# Substitutions in a nanobody against 5-formyltetrahydrofolate cyclo-ligase

The target was 5-formyltetrahydrofolate cyclo-ligase, an enzyme of folate metabolism, from an Omnitrophica bacterium.

Target sequence: MKTKAEIRKAISAKLDNHEPKVKGEKDKIIEKRFLSLAEFKQAKVIAFYVSLKTEVSTEALIDRALATGKRVVVPVIVGDDLRLSEIKDRKAELAEGPYGILQPAGVTQKAFPKAKIDLIVVPALAFTESGSRLGRGKGFYDRFLKDLPGSIKKVGLAYDLQITEDLPTTPQDIPVDIVITN

Starting nanobody: QVQLVESGGGLVQAGGSLRLSCAVSGRTSSTYAYGWFRQAPGKEREFVATIYWLSGSTLYADSVKGRFTISRDTAKNMVFLQMNSLKIEDTALYYCAVDTSGIKYRDPGYFNVSYWGQGTQVTVSS

Predicted starting complex, target first:
């Protein structure tokens, strides 16, 4: 079994070499599949990560959720932890924050308790099809998900190149409930 | 459109073995999941096993764990179900199925069937 570091390096290289047209086509497939989920259709409050350039795009998903009357919350990095902030307009409210991640500016942040969300979309570098995930190594989502109520569904979005057969995991590694691929 | 053709069913004595095959044709993606379901007389169709095409990872219903093995041959576009230690209650019409949704639930009982095969009969006698 490859180490976490070896897997991160290999997947990061594949993501960096992802041809933009191919990535865009995969994004559209994943978006359609996510929007078809009963969990999405039923959710009133959804937490989305704000995608980096190499990640599965959440831009269209965030905009669609807002346009259909759902409330959207996004992560804000505070020290070593994540907190949720509600947004009403992705383009108007997000600015560059830590690690290049877009987040609401401090004066516009609208704190949202994580126990009140219905659904969370969780980023990772790699997933297994059974829901194990491997993040960038900072532990933000593992700490955030640790005390999240189990009734709140966790969804991973993955390109086919991010799916791996096995991942080294520990009890501290929190899996997702659903993995969606292209 | 994916098409699935099962074969390998038959009559077998309890304790015996049988191998089912499913030939897969049509448009396929590496991210599809394939599975076997079965339907006993007078009962609802029930999940037996899943294989994820890309990873080769497998999931089994509790009733068949340790006795049945699902596998794939990617070069030949085949899915197999090796059934060992067969019991009378394994008697059923066995269906190959494909899930083209790209949506994988951690709960192994979930499989969103997109297309079914026509089925192959397995009869286990005492």

The target's site combined a strand, Ile178 to Ile180, with neighboring loops and helical residues such as Arg33 and Glu39. The nanobody's CDR3 ran along that strand, backbone to backbone, while CDR2 met the target's Glu129 and Ile163. Numbering is sequential along each chain, not by an antibody scheme. All structures and binding effects here were computed, not measured.

## S101W

In the modelled complex, the S101W variant bound far less favorably than the starting design. The backbone of CDR3 Ser101 had hydrogen-bonded to the target's Arg33. With tryptophan there, the nanobody could not be placed reliably, perhaps because the bulky ring disturbed the loop.

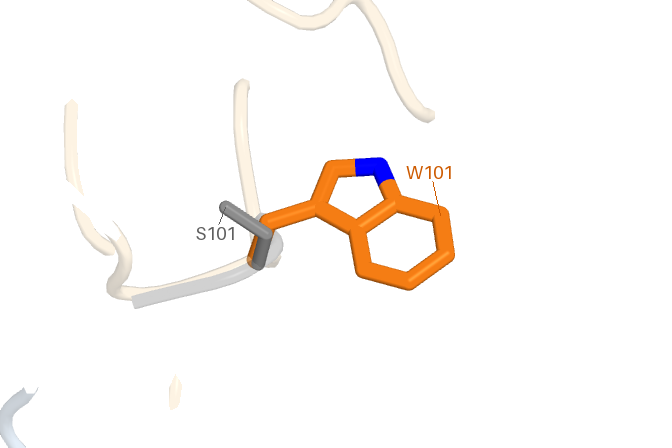
S101W, with no target residue near enough to draw; close-ups show old side chains in gray, new ones in orange and target residues in blue. In every panel, a dashed line is a polar contact in that particular model; the text goes by what most predictions agree on, which may be fewer bonds.

## Y52A + L54I + S55G + S57G

This variant's predicted hold on the target was weaker. In CDR2, Ala52 and Ile54 still touched the target's Glu129 and Ile163, respectively, but Gly55 lost serine's hydrogen bond to Glu129. That loss, or the looseness of added glycines, may have contributed.

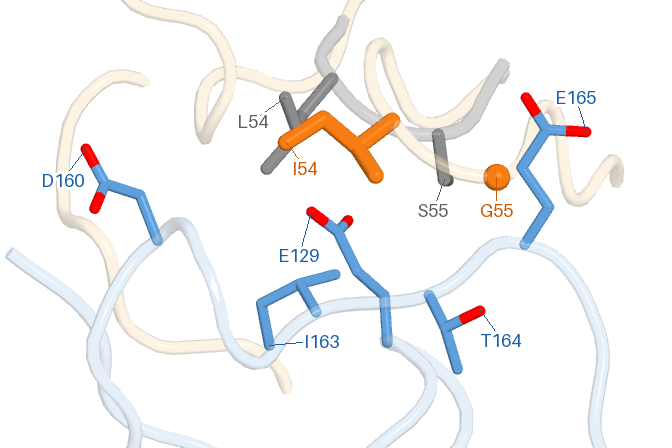
L54I and S55G with target Glu129, Ile163 and Glu165.

## L54V + S101W + G102M + I103N

With these substitutions, predicted binding was much worse. No dependable complex emerged. Asparagine was a polar replacement for Ile103, which had rested against the target's Arg33, Leu37 and Ile180, but S101W alone could have explained the result.

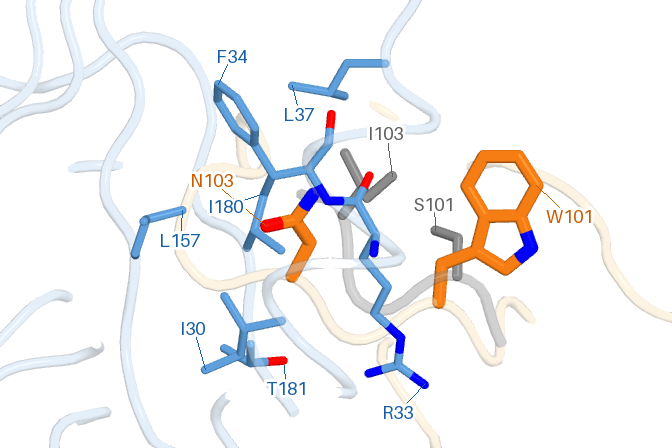
I103N and S101W, overlaid on the earlier pose, with target Arg33, Leu37 and Ile180.

## T100D + G102S + K104T + Y105M

This combination sharply weakened predicted affinity. The pose became uncertain. In CDR3, Gly102 and Lys104 had paired through their backbones with the target's Thr181 and Val179, and Tyr105 had hydrogen-bonded to its Glu39. Methionine could not supply that hydroxyl, though no single substitution could be blamed.

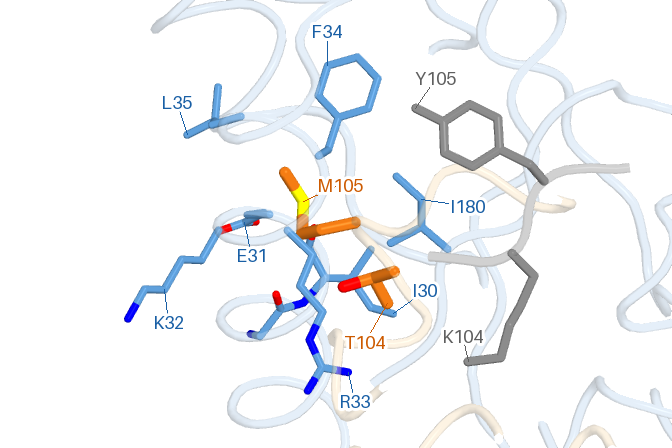
Y105M and K104T, overlaid on the earlier pose, with target Arg33, Phe34 and Ile180.

## S101N + G102W + K104N + R106K

Computed binding fell steeply after these substitutions. The model found no trustworthy placement. The nanobody's Arg106 had lain against the target's Pro175 and Asp177 and hydrogen-bonded to the backbone of its Ser130. Lysine kept the charge without the flat guanidinium, while tryptophan at 102 may have crowded the strand pairing.

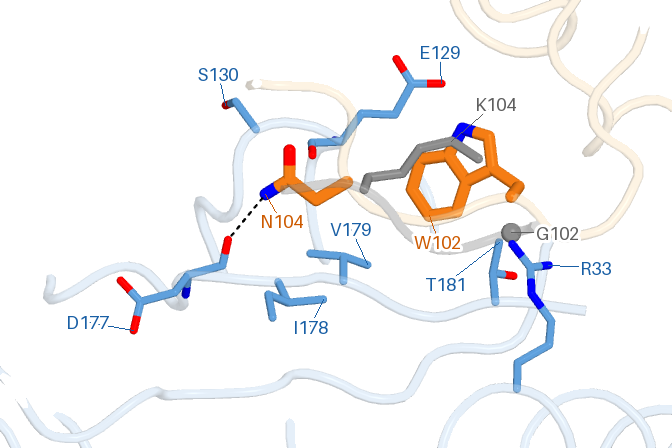
G102W and K104N with target Glu129, Val179 and Thr181.

## Y52H + S101W + G102Q + R106H

In the calculations, this variant bound far less favorably than the working design, still the starting nanobody. Its position on the target was unresolved. Histidine lacked Arg106's reach, but the presence of S101W obscured what the other substitutions cost.

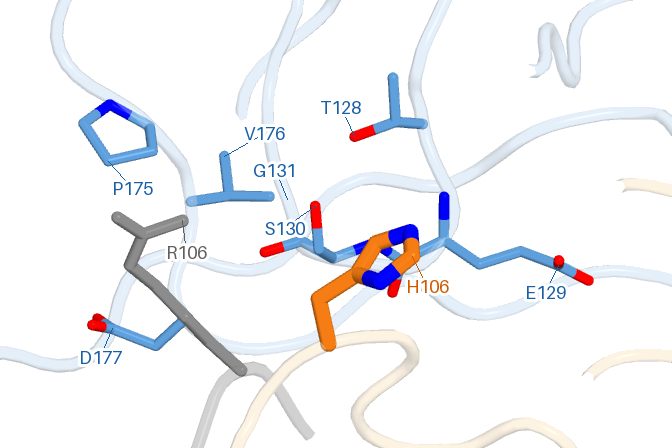
R106H, overlaid on the earlier pose, with target Ser130, Pro175 and Asp177.

## S101Q

In the S101Q variant, the modelled hold was far weaker. Glutamine, although polar like serine, gave no reliable complex. Since Ser101 had reached the target's Arg33 through its backbone, the side chain probably mattered through loop shape.

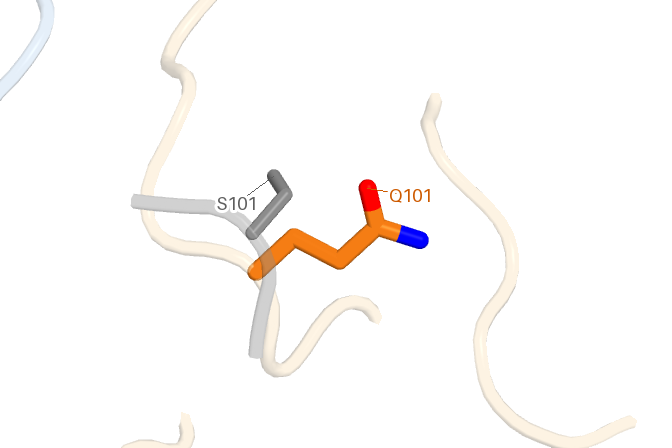
S101Q, with no target residue near enough to draw.

## S101K

With S101K in place, the nanobody was expected to bind much worse. The pose was again indeterminate. Lysine might have repelled the target's Arg33, but excess size was the simpler inference, since it also fitted glutamine and tryptophan.

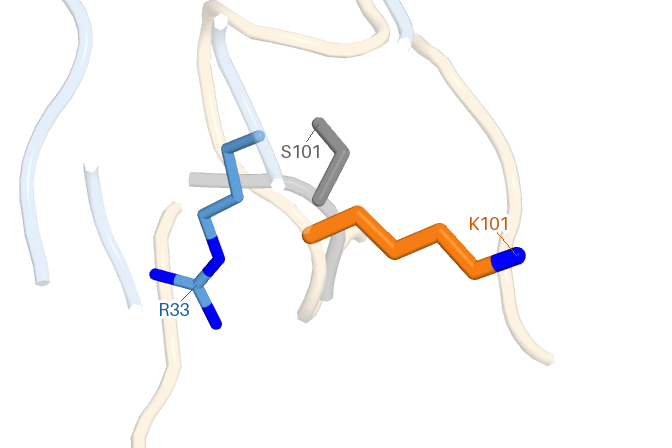
S101K, overlaid on the earlier pose, with target Arg33.

## Y52R

Y52R improved predicted affinity. Like tyrosine, CDR2 Arg52 lay against the target's Glu129, but it added a hydrogen bond to that residue's backbone, and the nanobody's Lys104 gained a salt bridge to the same glutamate. Positive charge seemed to suit this acidic spot, although CDR1 Thr31 lost its hydrogen bond to the target's Asn182. This became the working design.

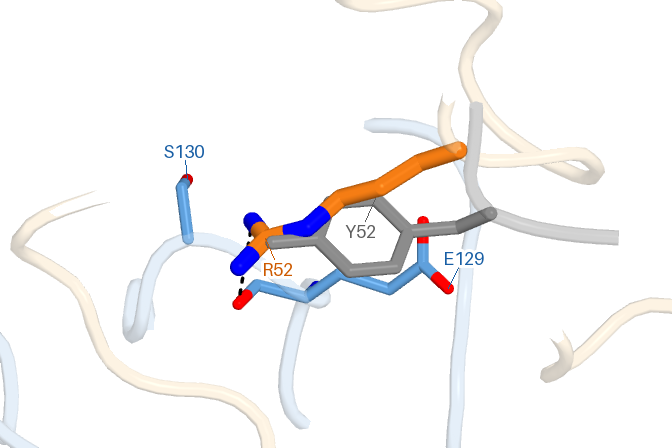
Y52R with target Glu129 and Ser130.

## A33I

Computed binding was reduced after A33I. Neither residue at this CDR1 position touched the target consistently, but the nanobody's Thr31 lost contact with the target's Ile163. The larger side chain may have shifted the loop.

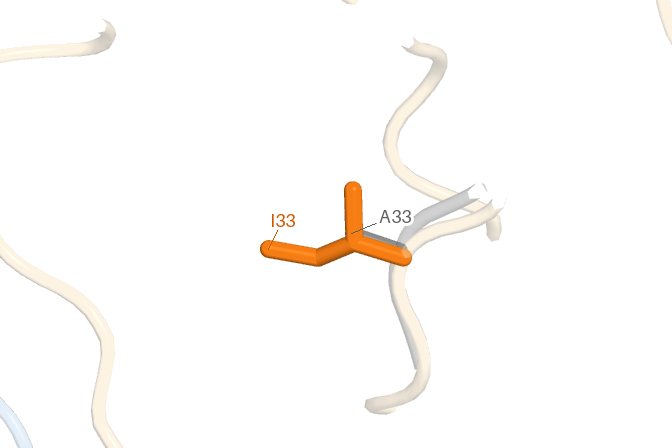
A33I, with no target residue near enough to draw.

## R52L

In the modelled complex, the R52L variant bound less favorably than the working design. Leucine still touched the target's Glu129, but the hydrogen bond to its backbone and the salt bridge from the nanobody's Lys104 both disappeared. This suggested that arginine offered more than nonpolar contact.

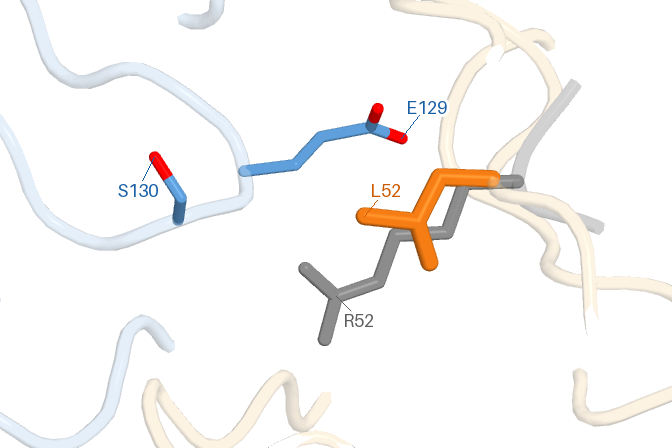
R52L with target Glu129 and Ser130.

## S101W on the Arg52 background

Here S101W gave a weaker predicted hold. A complex did form this time, but Trp101 made no lasting target contact, so the hydrogen bond to the target's Arg33 was gone. The nanobody's Tyr105 also stopped resting against the target's Glu39, consistent with a disturbance spreading along CDR3.

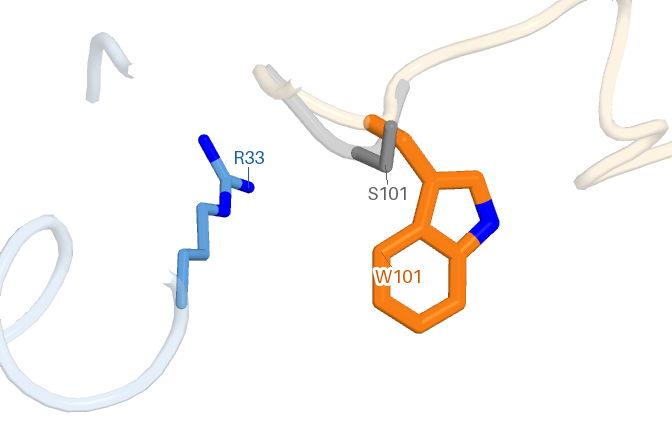
S101W with target Arg33.

## R52H + S55K + G102A + I103T

With this set, the nanobody was predicted to bind far worse. No credible pose remained. The substitutions removed both CDR2 side chains that had hydrogen-bonded to the target's Glu129, enlarged Gly102 and put a smaller, polar residue where Ile103 had met the target's Leu37. Their effects could not be separated.

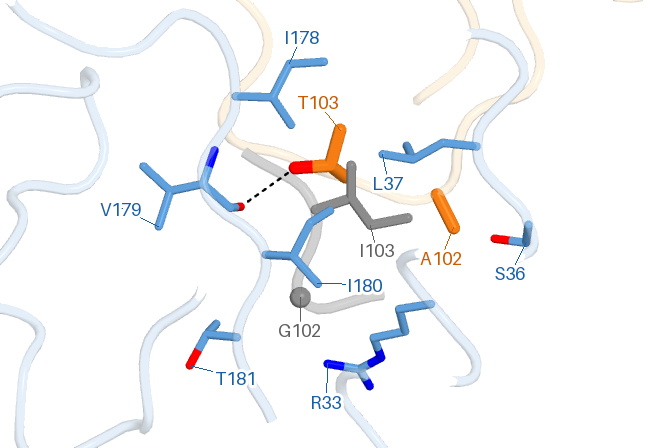
I103T and G102A with target Arg33, Leu37 and Thr181.

## R52T + L54I + G102D + Y105F

These substitutions greatly weakened predicted affinity. The nanobody had no well-defined position. Thr52 lacked arginine's charge, and Phe105 lacked the hydroxyl that had reached the target's Glu39. Every variant replacing Gly102 had fared this poorly, though always with other substitutions present.

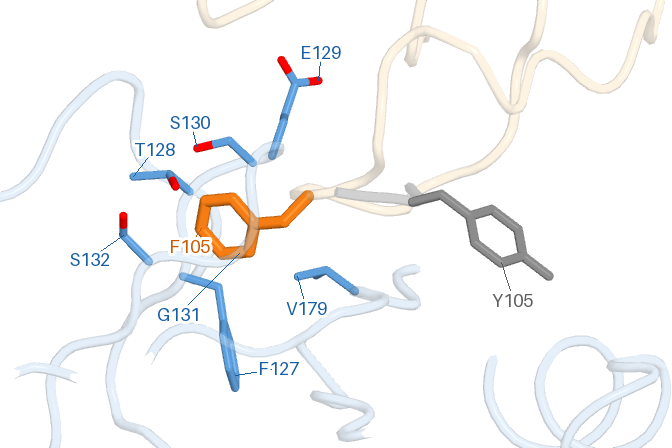
Y105F, overlaid on the earlier pose, with target Glu129, Ser130 and Val179.

## T100R + K104Y + P108R + V113P

Computed binding improved after these CDR3 substitutions. Tyr104 gave up lysine's salt bridge to the target's Glu129 but kept the backbone pairing with Val179 and extended its contacts to Ile163 and Thr181. On the nanobody, Arg100 retained the backbone hydrogen bond to the target's Arg33, Arg108 only grazed its Glu39, and Pro113 made no persistent contact.

The broader nonpolar contact may have outweighed the loss of Arg52's hydrogen bond and the approach of the nanobody's Asp107 to the target's like-charged Asp177, but no substitution was tested alone. All four were carried into the working design.

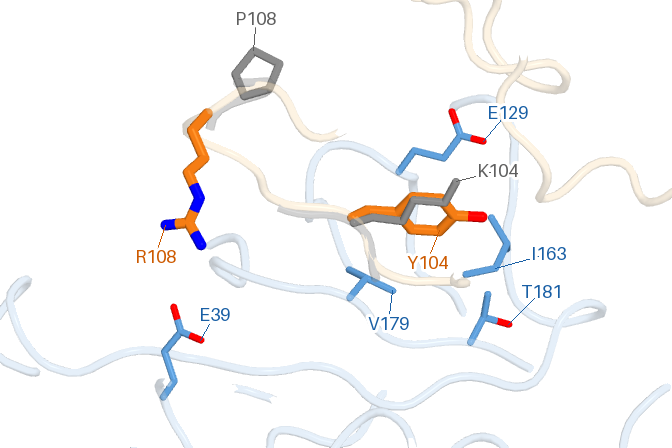
K104Y and P108R with target Glu39, Glu129, Ile163, Val179 and Thr181.

## Y32H + R100T + Y104L + R108P

In the calculations, this variant bound about as favorably as the working design, which was retained. Leu104 kept contact with the target's Glu129 and Val179 but not Ile163 or Thr181. Possibly in compensation, the nanobody's Thr31 regained the target's Ile163, and its Asp107 moved away from the target's Asp177. His32 stayed off the interface, and the arginines at 100 and 108 appeared dispensable in this combination.

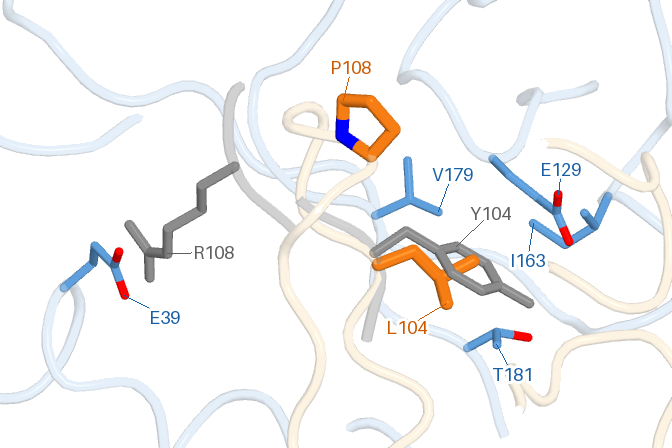
Y104L and R108P with target Glu39, Glu129, Ile163 and Val179.

## The final design

The best design carried Y52R + T100R + K104Y + P108R + V113P. It was predicted to bind far better than the starting nanobody, with a confidently modelled interface.

Final sequence: QVQLVESGGGLVQAGGSLRLSCAVSGRTSSTYAYGWFRQAPGKEREFVATIRWLSGSTLYADSVKGRFTISRDTAKNMVFLQMNSLKIEDTALYYCAVDRSGIYYRDRGYFNPSYWGQGTQVTVSS

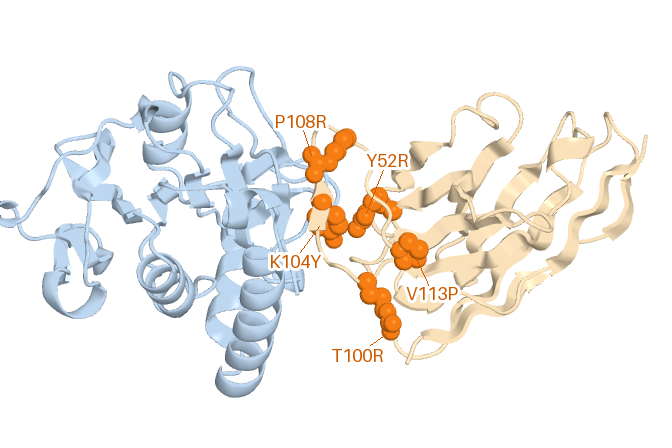
The final complex, with the target pale blue, the nanobody pale orange and side chains differing from the start as orange spheres.

## What the target wants from a binder

The predictions favored a CDR3 whose backbone at 102, 104 and 106 paired with the target's Thr181, Val179 and Asp177. Position 101 favored small serine, while 100 accepted threonine or arginine. The leading designs had tyrosine or leucine at 104, against the target's Glu129 and Val179. They also kept Gly102, Ile103 against the target's Leu37, Tyr105 against its Ile178 and Arg106 beside its Ser130, although none of these was tested singly.

In CDR2, the predictions preferred arginine at 52 to tyrosine or leucine beside the target's Glu129, with Ser55 hydrogen-bonding to that glutamate and Leu54 covering the target's Ile163. They disfavored large side chains at 101, isoleucine at the nanobody's position 33, and combinations that replaced Gly102.